Nanobody edits against an acidic face of Pseudovibrio acylphosphatase

This site on Pseudovibrio acylphosphatase posed a problem of buried charge. Its helices carry a run of carboxylates, interspersed with basic side chains and small nonpolar patches, and a binder that covers charged groups must replace the water they lose. Nothing here was measured: all structures and effects are predictions.

Target sequence: MTSVRVMISGRVQGVGYRHWFQQTANSLRVSGWVRNLSDGRVEAEVSGEEDRVDALLDVAKDGPAFASVTAIERVGPAPVHEGPFKVAF

Starting nanobody: QVQLQESGGGLVQAGGSLRLSCAASGSIVEKHLITWYRQAPGKQREWVATMLKSGGAVYASSVEGRFTLSRDNAKNTVYLQMNSLKPEDTAVYYCNLLKDQQRYWGQGTQVTVSS

The predicted pose of the binder on its target:
Amino acid sequence: MTSVRVMISGRVQGVGYRHWFQQTANSLRVSGWVRNLSDGRVEAEVSGEEDRVDALLDVAKDGPAFASVTAIERVGPAPVHEGPFKVAF
Amino acid sequence: QVQLQESGGGLVQAGGSLRLSCAASGSIVEKHLITWYRQAPGKQREWVATMLKSGGAVYASSVEGRFTLSRDNAKNTVYLQMNSLKPEDTAVYYCNLLKDQQRYWGQGTQVTVSS
Repeated sequence: MTSVRVMISGRVQGVGYRHWFQQTANSLRVSGWVRNLSDGRVEAEVSGEEDRVDALLDVAKDGPAFASVTAIERVGPAPVHEGPFKVAF
Repeated sequence: QVQLQESGGGLVQAGGSLRLSCAASGSIVEKHLITWYRQAPGKQREWVATMLKSGGAVYASSVEGRFTLSRDNAKNTVYLQMNSLKPEDTAVYYCNLLKDQQRYWGQGTQVTVSS
């Protein structure tokens, strides 16, 4: 079980990134939430088995069409989340 | 120095099947995440499926129920069985190994599904 907070930089807002992230996390059985920050970044907290969290954060480097991710930074531990992955505000 | 080789692509009619192979150098496929991606002309690379280190498999929703991953550790190879193929599955398929947060790519294998 891994639970981490991440910051995602690049062209990641206004391109369907949060919806794509939610759908992908659910496919990987990863729980948590994702939201836009006012500075243009995307923030997420992700919880799940280590392999599944690693897979999510790797595929998130590509994201949906028109996204251009320049960095994904693990910035610290997060509370453990359960249930379906959410878009937060 | 990780080396990956995809094989098994080809031309197939809609509804048909193909099995792709991703052979890696050394005895490493069970030690790292192995992911299949695909890229159609003019489109962004798309995640297809991931073989977990534990041996579990996860699939993108567009292929779930049609594609199946398997792993042969003795041959250091991951297979992607693709059934019920559709013209939309036409793409170059790449396998990828994730080691130390770095992606290692094969050269790709072309899959073409005619209607």

Numbering is sequential along each chain, without an antibody scheme. Initially, the binder's CDR2 lay against target D51, CDR3 residue R103 bridged to target D58 and D62, and framework W47 covered target T24 and V59. Each trial edited the reference, meaning the best binder so far.

Trial 1. The predicted outcome of L33I+L52F+S54T was a loss of binding. In CDR1, I33 rested on target D51, where leucine had covered D54 and A55. In CDR2, F52 found no new partners, and T54 lost the backbone hydrogen bond to target D51.

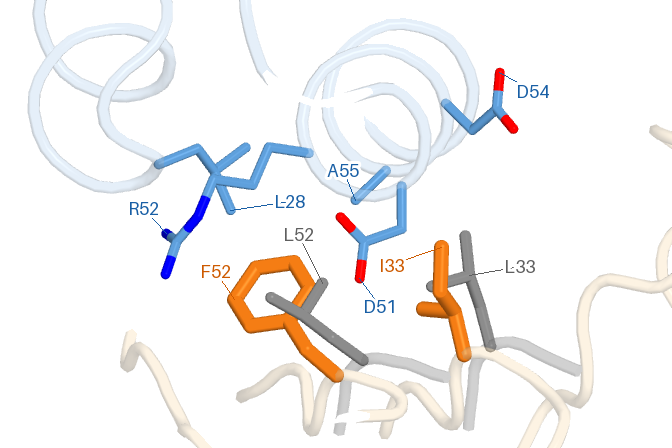
L52F and L33I near target D51, R52, D54 and A55, with old side chains gray, new ones orange and target residues blue. Each close-up shows one of several predicted models, with close polar atoms joined by dashes; the text counts only contacts that most of the models share.

Trial 2. In silico, L33I+L52F+Q101G lowered affinity. F52 reached target L28, but binder K53 stopped packing on target D51 and binder S54 lost its hydrogen bond there. The larger ring may have unsettled CDR2. Position 101 in CDR3 remained peripheral.

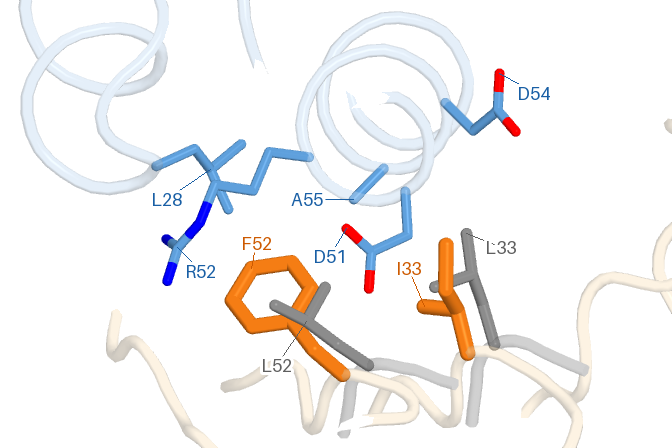
L52F and L33I beside target L28, D51, R52 and A55.

Trial 3. Grafting K53N+V58T+Q101E onto the reference loosened its modelled grip. Neutral N53 gave up lysine's salt bridge, packing and backbone hydrogen bond with target D51, and E101 held no contact. New hydrogen bonds, from T58 in CDR2 to the backbone of target S27 and from binder S54 to target D51, apparently could not compensate.

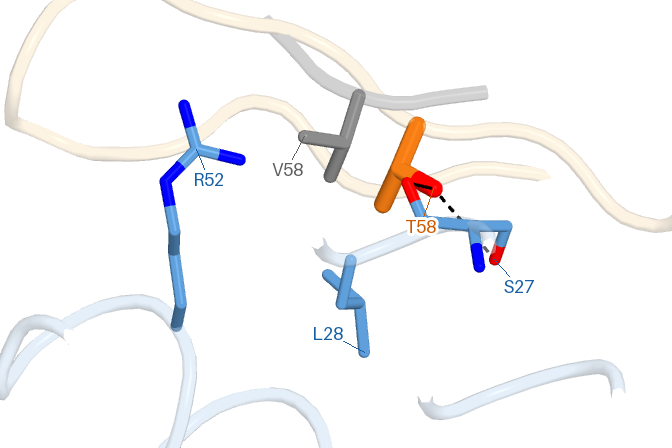
V58T beside target S27 and L28.

Trial 4. Under L52F+K53R+Q101G, the computed interaction was disfavoured. R53 formed salt bridges with both target D51 and D54, yet binder S54 again lost its backbone hydrogen bond. That loss accompanied every F52 variant, casting suspicion on the ring.

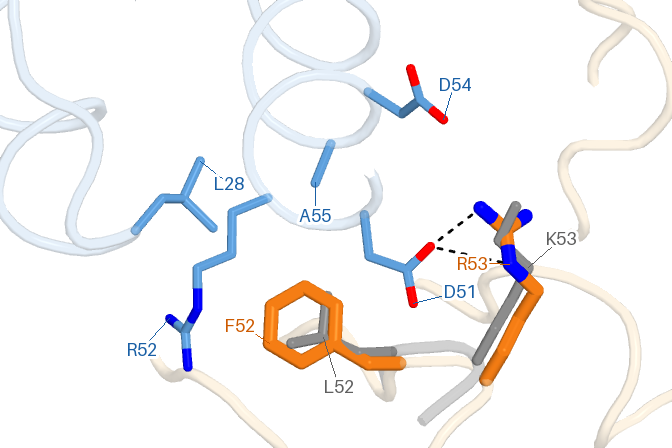
L52F and K53R near target D51, R52 and D54.

Trial 5. With L33G+S54K+V58L applied, predicted binding was sharply reduced, and the pose shifted. G33 had no side chain to cover target D54 and A55, while L58 moved from target L28 to R52. K54 formed a salt bridge with target D51, but framework R45 lost its bridge to target D62, and binder W47 left target V59.

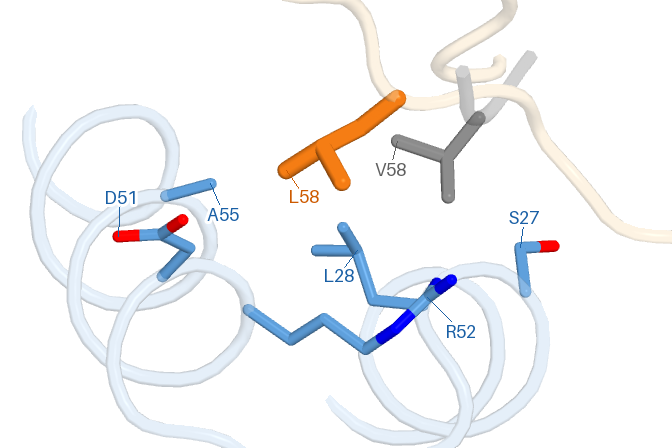
V58L near target S27, L28 and R52.

Trial 6. In this model, E30S+L33I+K53R left the nanobody better at binding, and it became the reference. I33 added target D51 to leucine's partners, D54 and A55. R53 still packed on target D51 but moved its salt bridge to D54. Position 30 made no lasting contact either way, though shedding an acid may suit this acidic site. No edit could be credited alone.

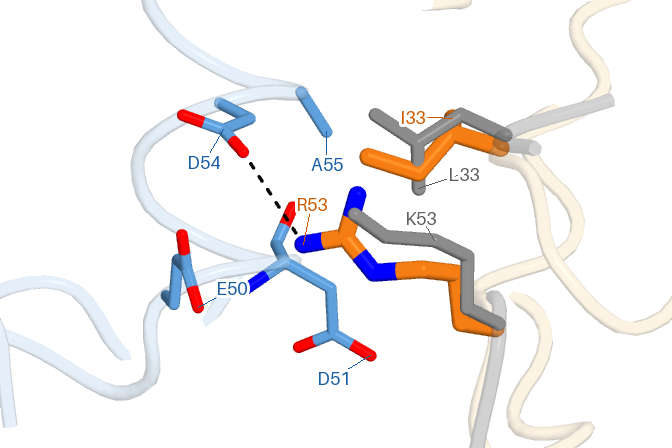
L33I and K53R against target D51, D54 and A55.

Trial 7. The predicted outcome of N96Y+L98N+R103S, all in CDR3, was a large loss of binding. S103 surrendered arginine's salt bridges to target D58 and D62, its hydrogen bond to the D58 backbone and its packing on D58 and K61. Polar N98 lost leucine's packing on target D58, which Y96 only grazed.

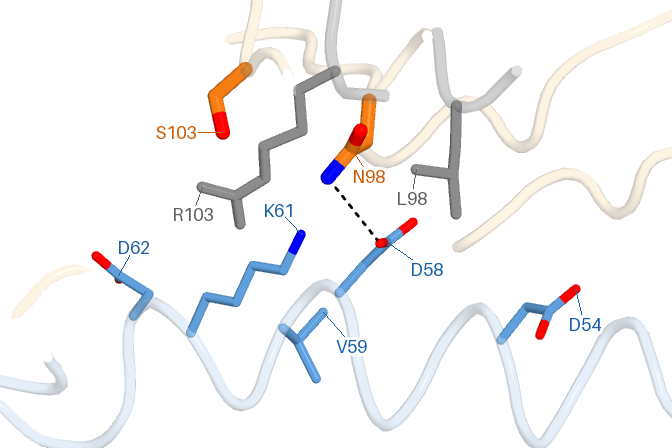
R103S and L98N near target D58, K61 and D62.

Trial 8. In silico, S54D+L98W+R103N lowered affinity greatly, leaving no reliable pose to inspect. Putting an acid beside target D51 while removing the cation at target D58 and D62 plausibly spoiled both charge matches.

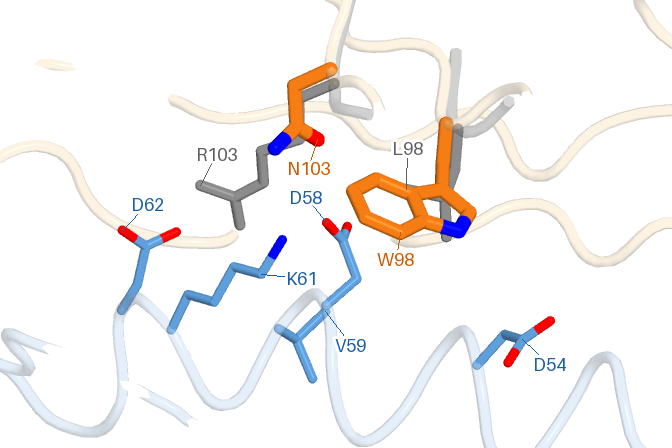
R103N and L98W with target D58, K61 and D62.

Trial 9. Grafting H32N+V58A+Q101G onto the reference improved its modelled grip, and all three edits were carried forward. A58 kept valine's contact with target L28 but not S27, while neighbouring binder Y59 gained a backbone hydrogen bond to S27. The smaller side chain may have let that strand approach more closely. N32 made no steady contact, and G101 only brushed target K61.

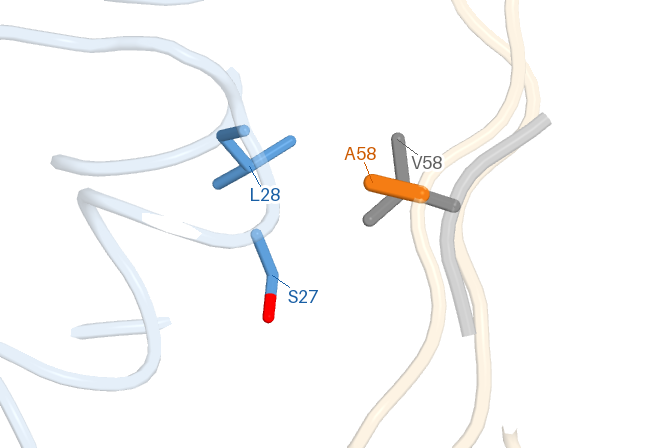
V58A beside target S27 and L28.

Trial 10. Under L52I+R53P+R103Y, the computed interaction was strongly disfavoured, and the binder docked differently. I52 added packing on target A55, but P53 lost target D51 and D54. Y103 left the aspartates for target W20, Q23 and T24. Losing both arginines probably released the original orientation.

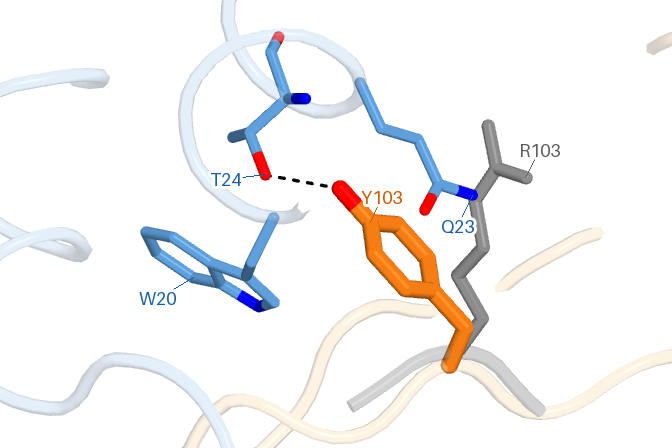
R103Y near target W20, Q23 and T24, with the old binder laid onto the new pose.

Trial 11. With R53V+N96Q+G101K applied, predicted binding was roughly maintained, and the reference stayed. V53 lost the salt bridge to target D54 but made a backbone hydrogen bond to D51. Q96 gained a hydrogen bond to target D58, and K101 remained marginal. The new bonds may have offset the loss; the bridge at 53 was evidently dispensable in this combination.

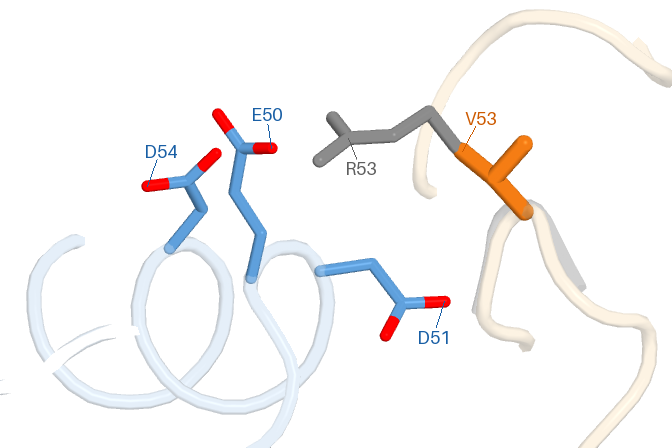
R53V beside target D51 and D54.

Trial 12. In this model, I33S+G101S+R103K left the nanobody worse at binding. S33 no longer covered target D54 and A55, and S101 held no contact. K103 kept the salt bridge and packing at target D58 but lost D62, K61 and the backbone hydrogen bond. Lysine's single amine seemed unable to replace arginine's broad guanidinium group.

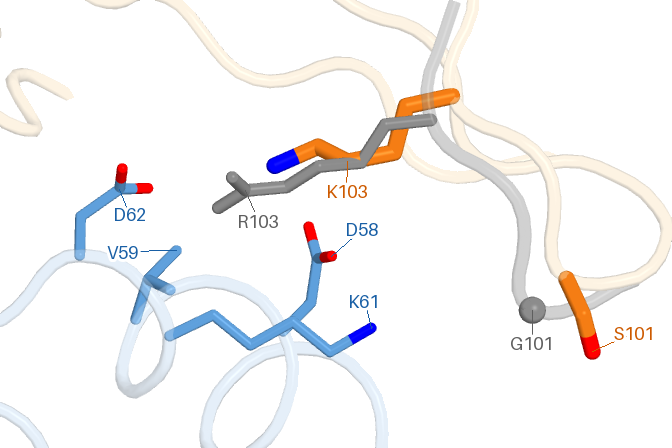
R103K and G101S near target D58, K61 and D62.

Trial 13. The predicted outcome of L52E+R53G+A58L was a large loss of binding, with no dependable pose. E52 put an acid where leucine had packed on target D51 and R52, and G53 removed the adjacent cation. Repulsion was a plausible cause, as was crowding at target L28.

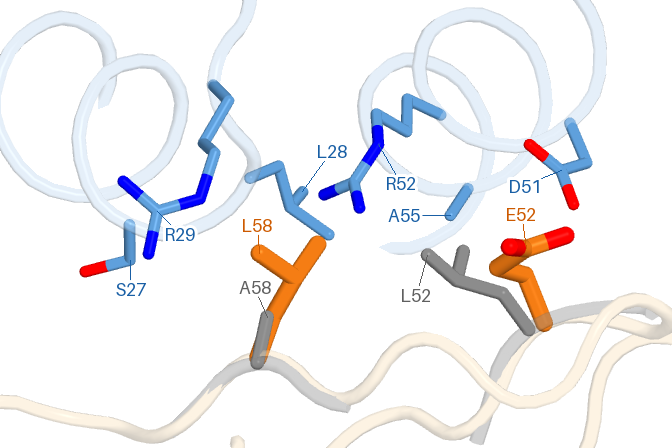
L52E and A58L near target L28, D51 and R52, with the variant laid onto the earlier pose.

Trial 14. In silico, I33T+L98I+R103K lowered affinity steeply. I98 preserved packing on target D58, but T33 lost target D54 and A55, and K103 retained only its salt bridge to D58. The framework also lost packing on target S27 and A65. As in trial 12, positions 33 and 103 changed together, so their costs could not be separated.

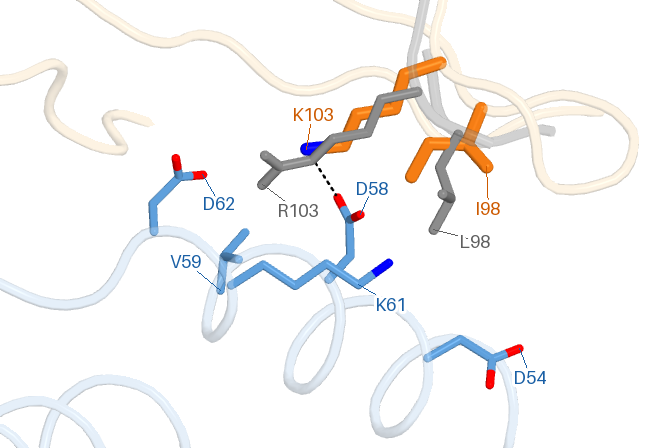
R103K and L98I near target D58, K61 and D62.

Trial 15. Grafting I33A+S54K+A58L onto the reference greatly loosened its modelled grip, and no credible pose emerged. The edits shortened the side chain covering target D54 and A55, removed the hydroxyl bonded to target D51, and added bulk beside target L28. The similar combination in trial 5 had also fared badly.

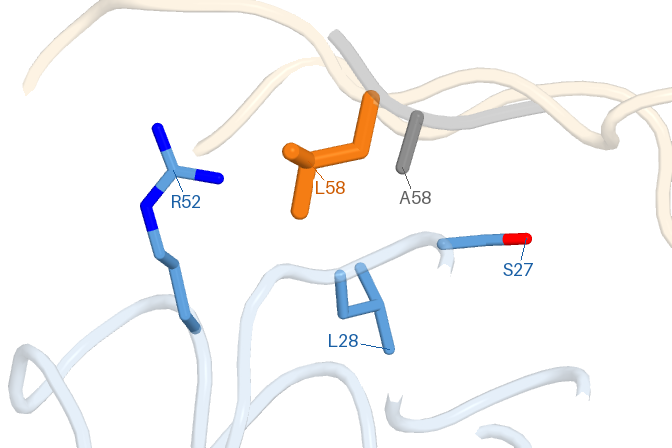
A58L beside target S27 and L28.

Trial 16. Under R53K+L98F+G101F, the computed interaction was strongly disfavoured. K53 kept the bridge to target D54 without packing on D51. F98 still lay on target D58, and F101 found no partner. Binder R103 lost its packing on target D58 and K61, and binder R45 its bridge to D62, suggesting that the rings disturbed their surroundings.

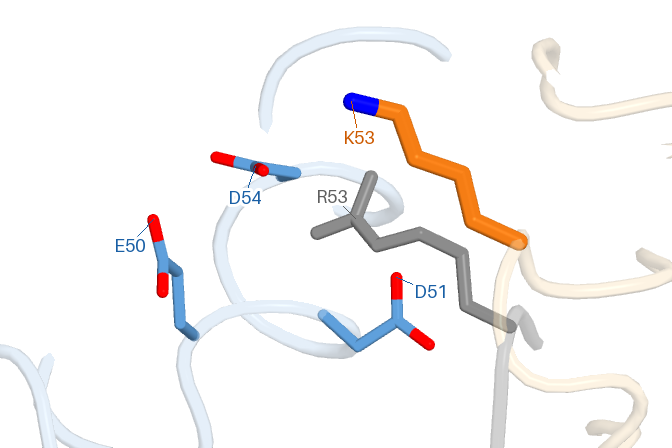
R53K beside target D51 and D54.

Trial 17. With L52Y+G101D+R103H applied, predicted binding was severely reduced, and the pose was too uncertain to interpret. Histidine, shorter and mostly neutral, was unlikely to span target D58 and D62 as arginine had. Y52 returned a ring to CDR2, and D101 added negative charge.

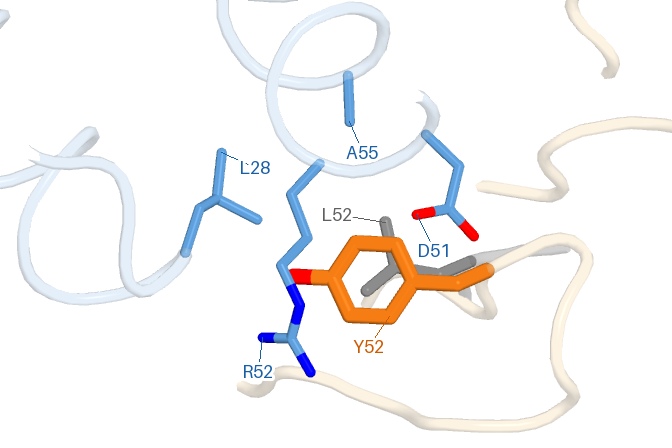
L52Y near target L28, D51 and R52.

Trial 18. In this model, Y59L+L98Y+G101T left the nanobody worse at binding. L59 lost the backbone hydrogen bond to target S27. Y98 packed on target D58 as leucine had, and T101 gained a backbone hydrogen bond to target K61, apparently too little to compensate.

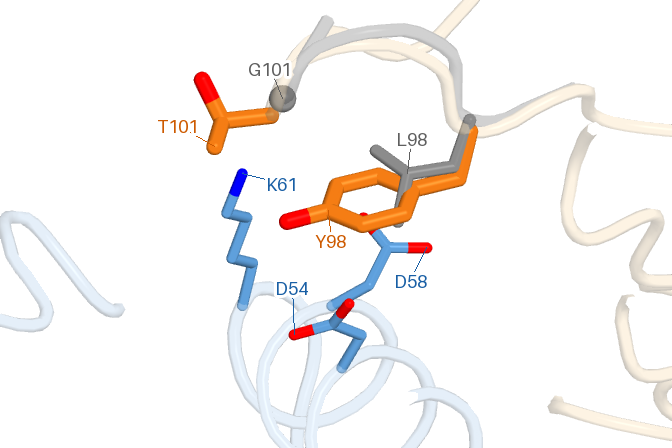
L98Y and G101T near target D58 and K61.

The best design was the reference from trial 9, carrying E30S+H32N+L33I+K53R+V58A+Q101G. Its predicted binding was far better than the start's, with a confidently modelled interface.

Final nanobody: QVQLQESGGGLVQAGGSLRLSCAASGSIVSKNIITWYRQAPGKQREWVATMLRSGGAAYASSVEGRFTLSRDNAKNTVYLQMNSLKPEDTAVYYCNLLKDGQRYWGQGTQVTVSS

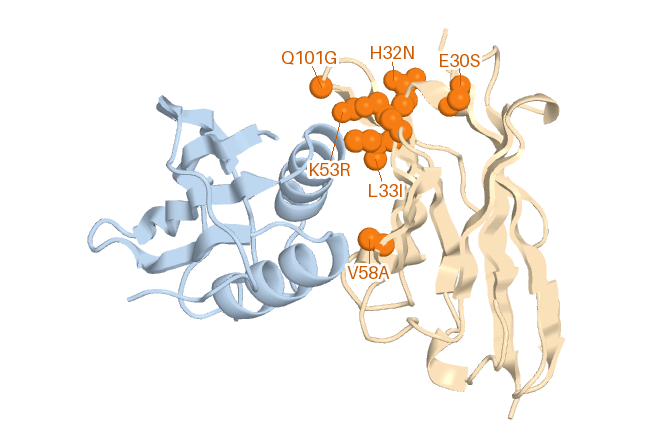
The final complex, with the target pale blue, the binder pale orange and side chains that differ from the start as orange spheres.

The predictions favoured a binder that met the target's aspartates with cations and hydrogen bonds, supported by compact aliphatic packing. The clearest case was binder R103, spanning target D58 and D62: every variant replacing it fared worse, even with lysine. Binder R53 paired with target D54, though it was replaceable in one combination, and S54 hydrogen-bonded to target D51.

For packing, the predictions favoured binder I33 over target D54 and A55, L52 on target D51 and R52, and L98 on target D58. Small A58 suited target L28, with binder Y59 bonded through its backbone to target S27. The unedited framework supplied W47 on target T24, S27 and V59, R45 at target D62, and Q44 at target A65 and F66.

The edits to avoid were rings at binder positions 52 and 98, leucine at 58, small or polar residues at 33, and acids facing target D51. Because edits always came in threes, these preferences were inferred from recurring patterns, and none was tested alone.